# Fitting a two-helix minibinder to RepA

A tyrosine on a helix near the end of the chain marks this site on replication protein RepA from a Thermococci archaeon. Around it lie leucines, valines and a scattering of positively charged side chains.

The target sequence is: MKRRRAAPREIGEIKANDVRVRLIGVVISRTGDGDLIIDDGTGQARIVGDEIPEVPLKAVVKVIGRVVQEDPPEIYAEIVKDISNINREYYKKLVKLRREVGV

The starting binder, 64 residues long, is: NKKSLNEELFDKTLRQLIILEIMLEEAIKRYEEKPTKEEEKEIEILEIQIEILEEILEEMMINN

Backbone model:
């Protein structure tokens, strides 16, 4: 079976069988090596990769990547995109409905 | 006031995504219980449909 989809996850709900995930979080730290630490209110994840863009602290980022480690969460990023201009009301609707339904 | 046209389209598209996600979870459960080529194909089609709707919703969230 060929898997193409990065599963949308809150950081605290990253599952043992997750391979490729999509996270949205706020950049709370940058390491000296250029890694990011992001926080989405459910946990913190370390974002590693070959070329992580220089995003400012407190930027909201979308990360698509592979789960390297579940605890503490570490993601090898394929994509890091600054989405600080996202419509927060629409995003909240999406998160709320997924939680209510369980998806 | 009433929802704007953009809000109505977002809400409708979001509901379509959630329905497909429910169907995908059910198809995966059936496949795990009894793997068949029919279920494998359904899962692949659902994943493509979900990816398309996710991209549309992301564009709406960024541009609206």

Every structure and binding outcome here is an in silico prediction, not a measurement.

The binder's first helix lies against the target's Y90, L94 and L97, while its second runs from the target's M1, past R5 and R22, to I86. All replacements are in the binder, and each trial starts from the best design so far.

## 1. I18M + L57W

Is this variant predicted to bind RepA more tightly than the starting design? No, far more weakly, and it is discarded.

I18, in the first helix, nestles among the target's L97, R98, V101 and V103; L57, in the second, only grazes target L94. The variant has no reliable modelled position. A longer methionine or a bulky tryptophan could crowd this surface, but their effects cannot be separated.

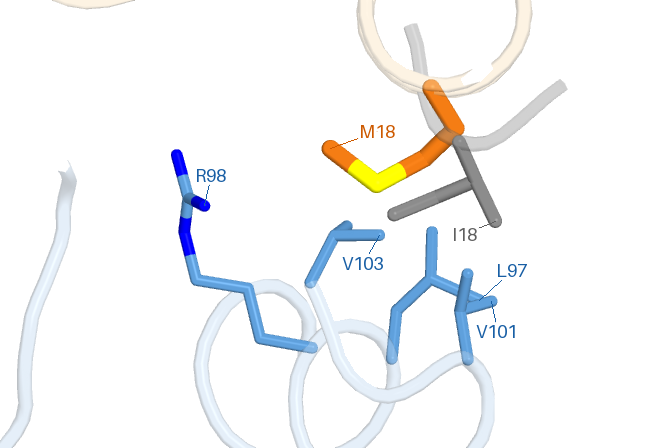
I18M near target L97, R98, V101 and V103, with the old side chain gray, the new one orange and target residues blue. Dashes in these pictures mark polar contacts in a single prediction; only those that persist from model to model count as bonds in the text.

## 2. K12T + E40Y

Is this pair deleterious to predicted binding? No, it is advantageous, and both replacements are carried forward.

Position 12 makes no lasting contact with either side chain. At position 40, early in the second helix, tyrosine rests against target M1 as glutamate did. A ring may suit methionine better than a charge does, though the contacts do not establish which replacement helps.

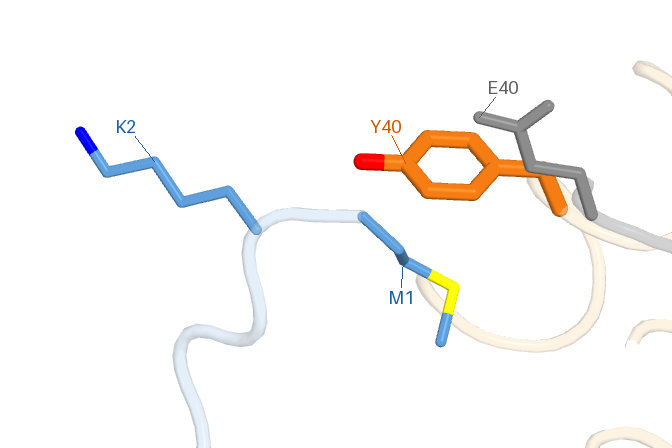
E40Y beside target M1 and K2.

## 3. R15I + E54Y + L57V

Is this variant modelled as a stronger binder than the best design so far? No, weaker, so it is dropped.

Binder E54 forms salt bridges with target R5, R22 and R98, whereas Y54 lies against target P8. I15 newly brushes target L97, and V57 loses touch with L94. Other binder glutamates, E51 and E55, pick up R5 and R22, but E21 releases R5, and Y31 and I43 leave target M1. This rearrangement may cost more than it returns.

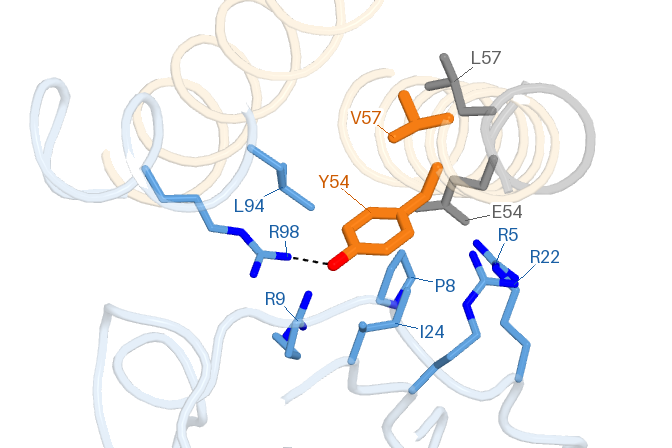
E54Y and L57V with target R5, P8, R9, R22, I24, L94 and R98.

## 4. D11L + E44F + I62L

Does this combination give RepA a stronger predicted partner? Yes, and all three replacements are kept.

Near the binder's C terminus, I62 only skims target K81 and N85, while L62 settles against the hydrophobic I83 and I86. That fit is a plausible, unisolated source of the gain. F44 lightly touches target R4. L11 gives up aspartate's salt bridge to target K93, and binder F10 and L14 also leave that lysine, so these contacts appear dispensable.

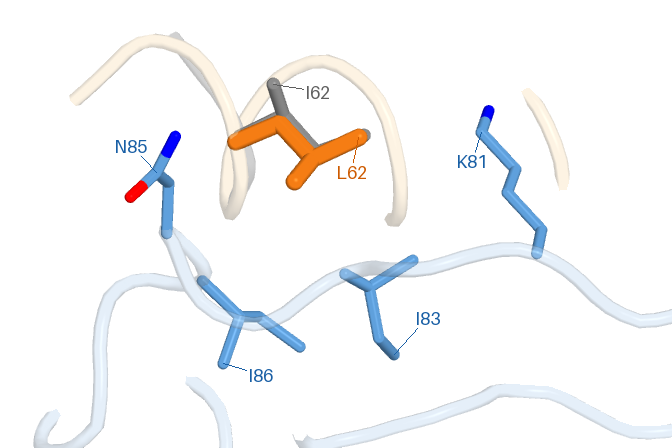
I62L among target K81, I83, N85 and I86.

## 5. E25L + F44I

Would this variant be expected to lose grip on the target? No, its grip stays about the same, and it is not adopted.

L25, like the glutamate before it, just reaches the target's terminal G102 and V103. I44 loses the faint contact with target R4, and binder E54 parts from R98. Both replaced positions seem peripheral.

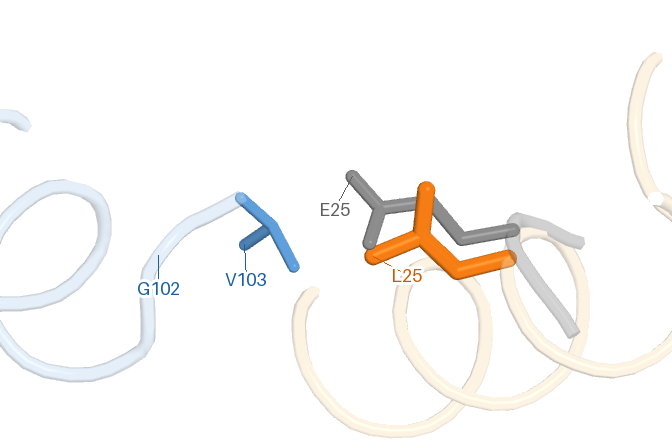
E25L next to target G102 and V103.

## 6. E21Q + I50L + L62I

Is predicted binding gained or reduced? Neither; it is essentially unchanged, and the best design so far stands.

Q21 trades salt bridges with target R5 and R98 for a hydrogen bond to R5, still resting on V103. L50 meets R5 as isoleucine did. I62 loosens from target I83 and I86, and binder E54 releases R98. New contacts, including binder N64 against target Y90, may compensate.

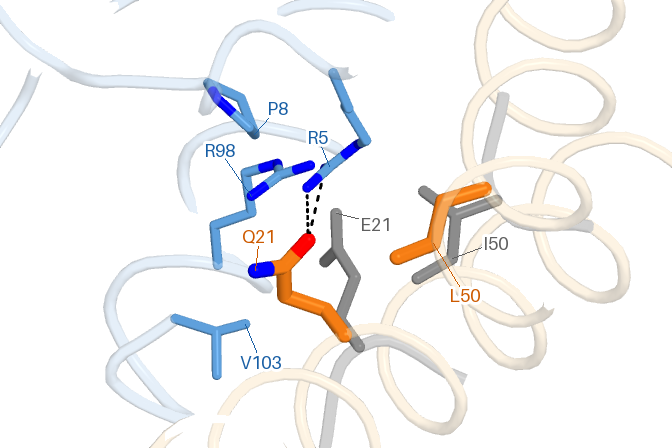
E21Q and I50L with target R5, P8, R98 and V103.

## 7. I22V + I43Q + E58Q

Is this variant computed to bind more tightly? No, binding is weaker, and it is set aside.

The shorter V22 hardly reaches target V101, and polar Q43 abandons target M1. Neutral Q58 retains a hydrogen bond to target K62 but cannot form glutamate's salt bridges with K62 and K81. Binder E47 also loses target R3. Reduced packing and lost charge pairing could both contribute.

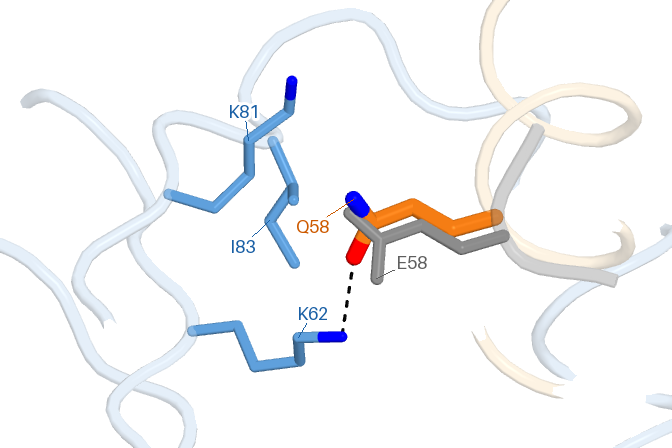
E58Q facing target K62, K81 and I83.

## 8. F10Y + I22V + M61N

Is this set deleterious in the prediction? Yes, severely, and it is not kept.

Binder F10 leans on target Y90, and I22 on V101. M61 fits among target I86, Y90 and Y91, its backbone hydrogen bonded to that of N87. The variant cannot be placed with confidence. Putting polar asparagine in that hydrophobic hollow is a likely cost, though the added hydroxyl and shorter valine may matter too.

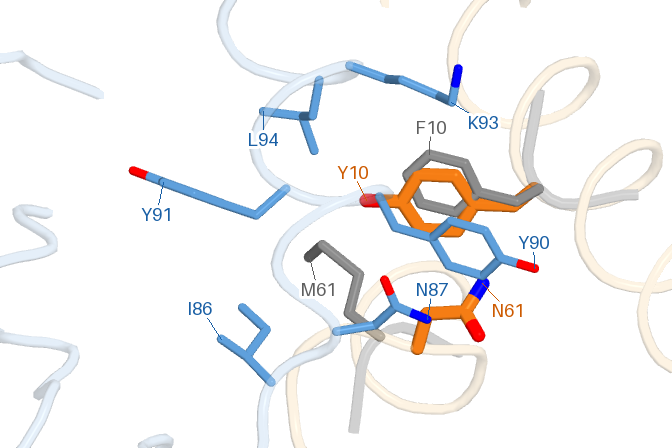
M61N and F10Y, laid onto the earlier design's pose, with target I86, N87, Y90, Y91, K93 and L94.

## 9. E7A + I43L + E54A

Is this variant a stronger binder in the model? No, weaker, so nothing carries forward.

A7 preserves the backbone hydrogen bond to target Y90 but loses glutamate's packing there and its salt bridge to K93. L43 still meets target M1. A54 forfeits the salt bridges to R5, R22 and R98 and scarcely reaches R22. The alanines probably remove useful contacts while offering little surface in return.

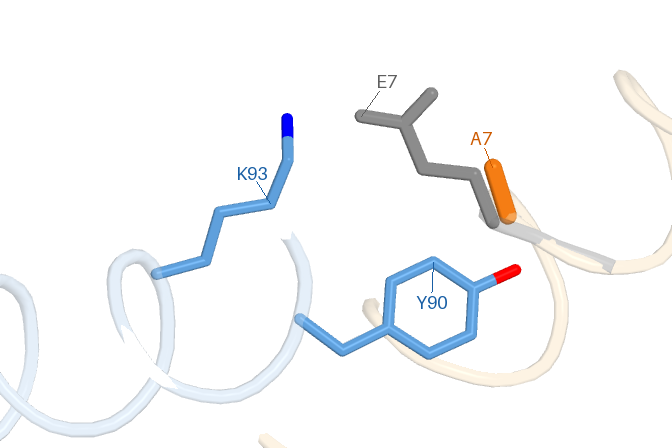
E7A beside target Y90 and K93.

## 10. L14V + Y31I + E47Y

Does RepA get a stronger predicted partner here? No, a much weaker one, which is discarded.

V14 still contacts target L94 and L97, though with less bulk. Y47 exchanges a salt bridge to target R3 for packing and hydrogen bonds to the backbone of R4 and R5. I31 loses target M1, as do binder Y40 and I43, suggesting that the target's N terminus is no longer well held.

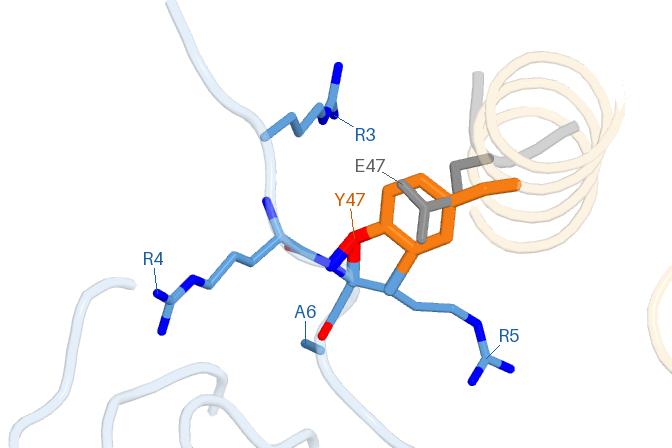
E47Y along target R3, R4, R5 and A6.

## 11. L17Y + E54Y + L57V

Would this variant's modelled grip loosen? No, it tightens, and this becomes the best design so far.

L17 only brushes target R98, but Y17 hydrogen bonds to R22. Y54 gives up its predecessor's salt bridges and lies against that same arginine, while V57 grazes target L94. Binder E21 lets go of R98, and I50 of R5.

E54Y + L57V also appears in trial 3, where Y54 meets P8 and predicted binding falls. Y17 may help the ring settle on R22, but R15I is absent here and trial 4's replacements are present, so credit remains uncertain.

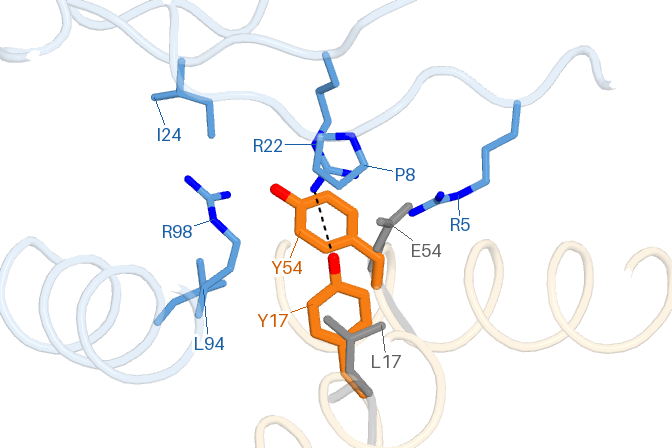
E54Y and L17Y with target R5, P8, R22, I24, L94 and R98.

## 12. L11S + E21F + E47P

Is binding expected to be gained or reduced? Greatly reduced, and the variant is dropped.

No dependable pose emerges. L11 has only a marginal contact with target K93, but E21 and E47 pair with target R5 and R3, respectively. Their replacements remove those charges, and proline may also distort the second helix.

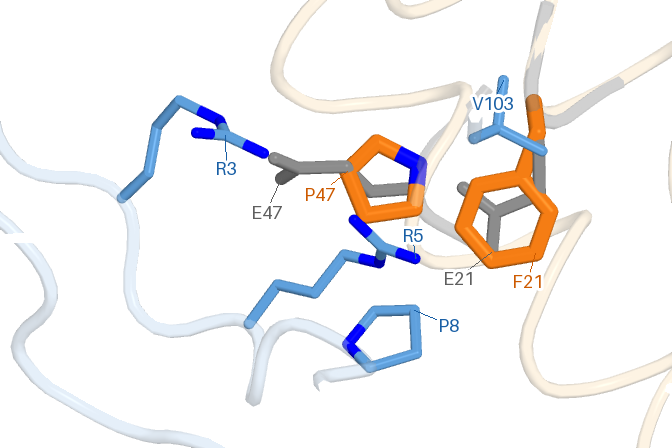
E21F and E47P, laid onto the earlier design's pose, with target R3, R5, P8 and V103.

## 13. E25D + Y40V

Is this variant predicted to bind more tightly? No, about equally, and it is not adopted.

D25 remains at the fringe, near target V103. V40 loses the tyrosine's contact with target M1. That contact therefore seems optional in this design, a caution against crediting E40Y alone for trial 2.

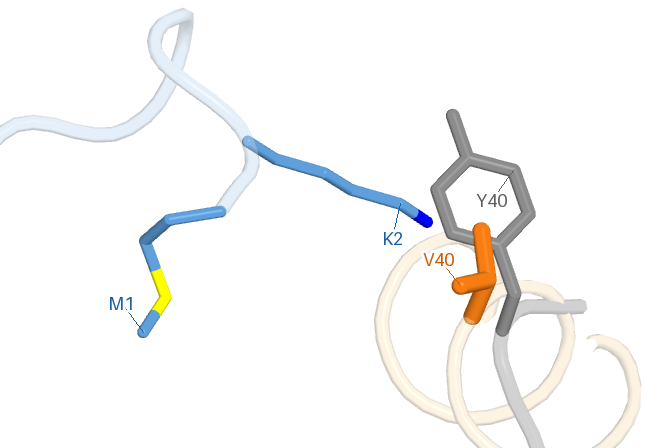
Y40V near target M1 and K2.

## 14. L14Q + R15H + E21K

Are these replacements deleterious to computed binding? Yes, strongly, and none is kept.

The variant's placement is unreliable. Q14 would put a polar amide where leucine covers target L94 and L97, and K21 would set a positive charge where glutamate pairs with target R5. Either could explain the loss; binder R15 has only a slight contact with L97 to lose.

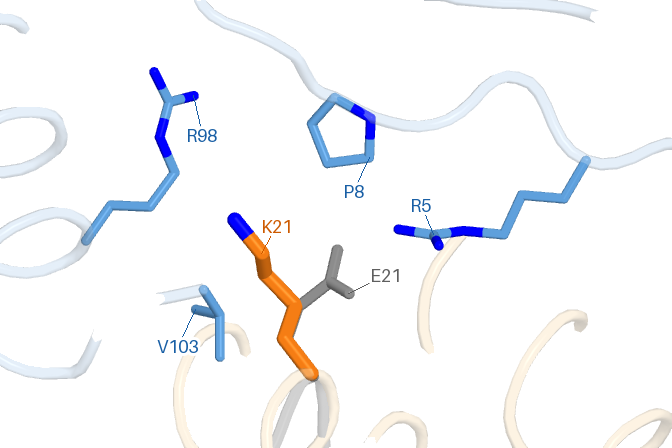
E21K, laid onto the earlier design's pose, with target R5, P8, R98 and V103.

## 15. I28V + E58D + L62M

Is this variant predicted to be the stronger binder? No, it is weaker and is set aside.

V28 loses isoleucine's contact with target R3. D58 keeps the salt bridge to target K62 but not to K81, while M62 preserves the packing on target I83 and I86. Shorter reach at positions 28 and 58 is a reasonable explanation.

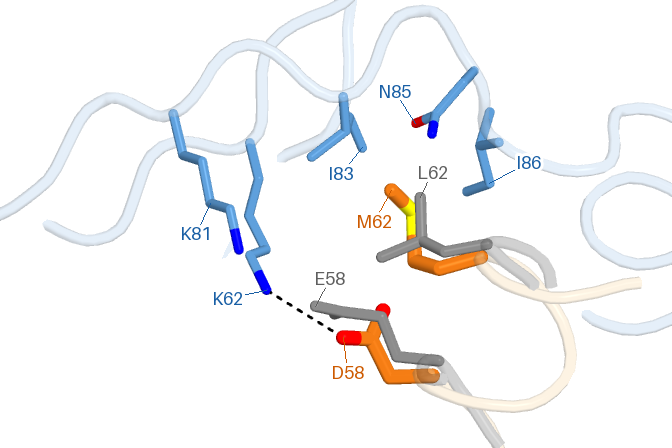
L62M and E58D with target K62, K81, I83, N85 and I86.

## 16. F10Y + E21F + L62I

Does this combination give the target a stronger modelled partner? No, a far weaker one, and it is discarded.

No trustworthy arrangement is found. The replacements alter contacts with target Y90, with R5 and V103, and with I83 and I86, respectively. L62I is tolerated in trial 6, so suspicion falls on F10Y and E21F. Each also appears in another steep decline, but never alone.

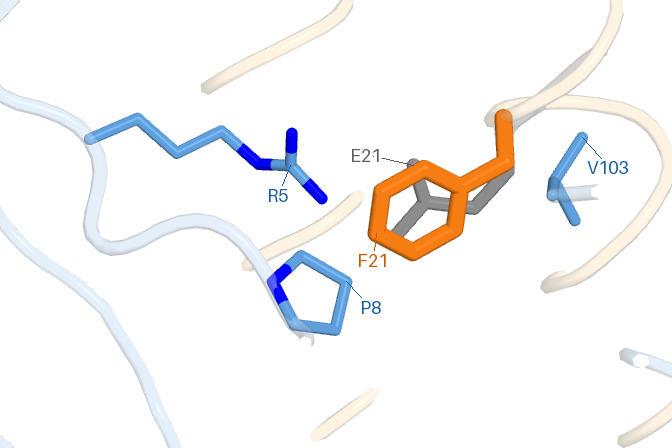
E21F, laid onto the earlier design's pose, with target R5, P8 and V103.

## What RepA asks of a binder

The overall best design comes from trial 11 and carries D11L + K12T + L17Y + E40Y + E44F + E54Y + L57V + I62L. It has a confidently modelled interface and is predicted to bind far better than the start.

Its sequence is: NKKSLNEELFLTTLRQYIILEIMLEEAIKRYEEKPTKEEYKEIFILEIQIEILYEIVEEMMLNN

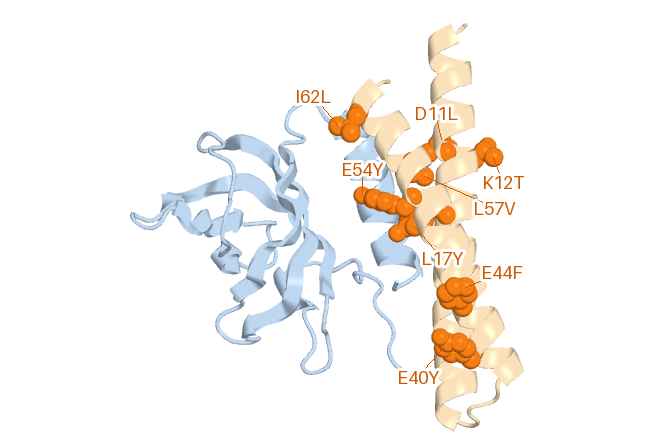
The final complex, with the target pale blue, the binder pale orange and side chains that differ from the start as orange spheres.

The predictions favor a hydrophobic core: binder F10, L14, I18 and I22 along the target surface from Y90 to V103, with M61 and L62 around target I86. Binder I28 and Y31 help hold the target's N terminus.

Around this core, they favor glutamates at binder positions 7, 21, 47 and 58, facing target K93, R5, R3 and the K62/K81 pair, respectively. Glutamine can serve at 21, and tyrosines at 17 and 54 together suit target R22. Positions 25, 40 and 44 appear more forgiving.

Although every trial combines replacements, the predictions argue against polar side chains at 14 or 61, a bulky or positive one at 21, proline within the second helix, and shortening side chains that reach into the interface.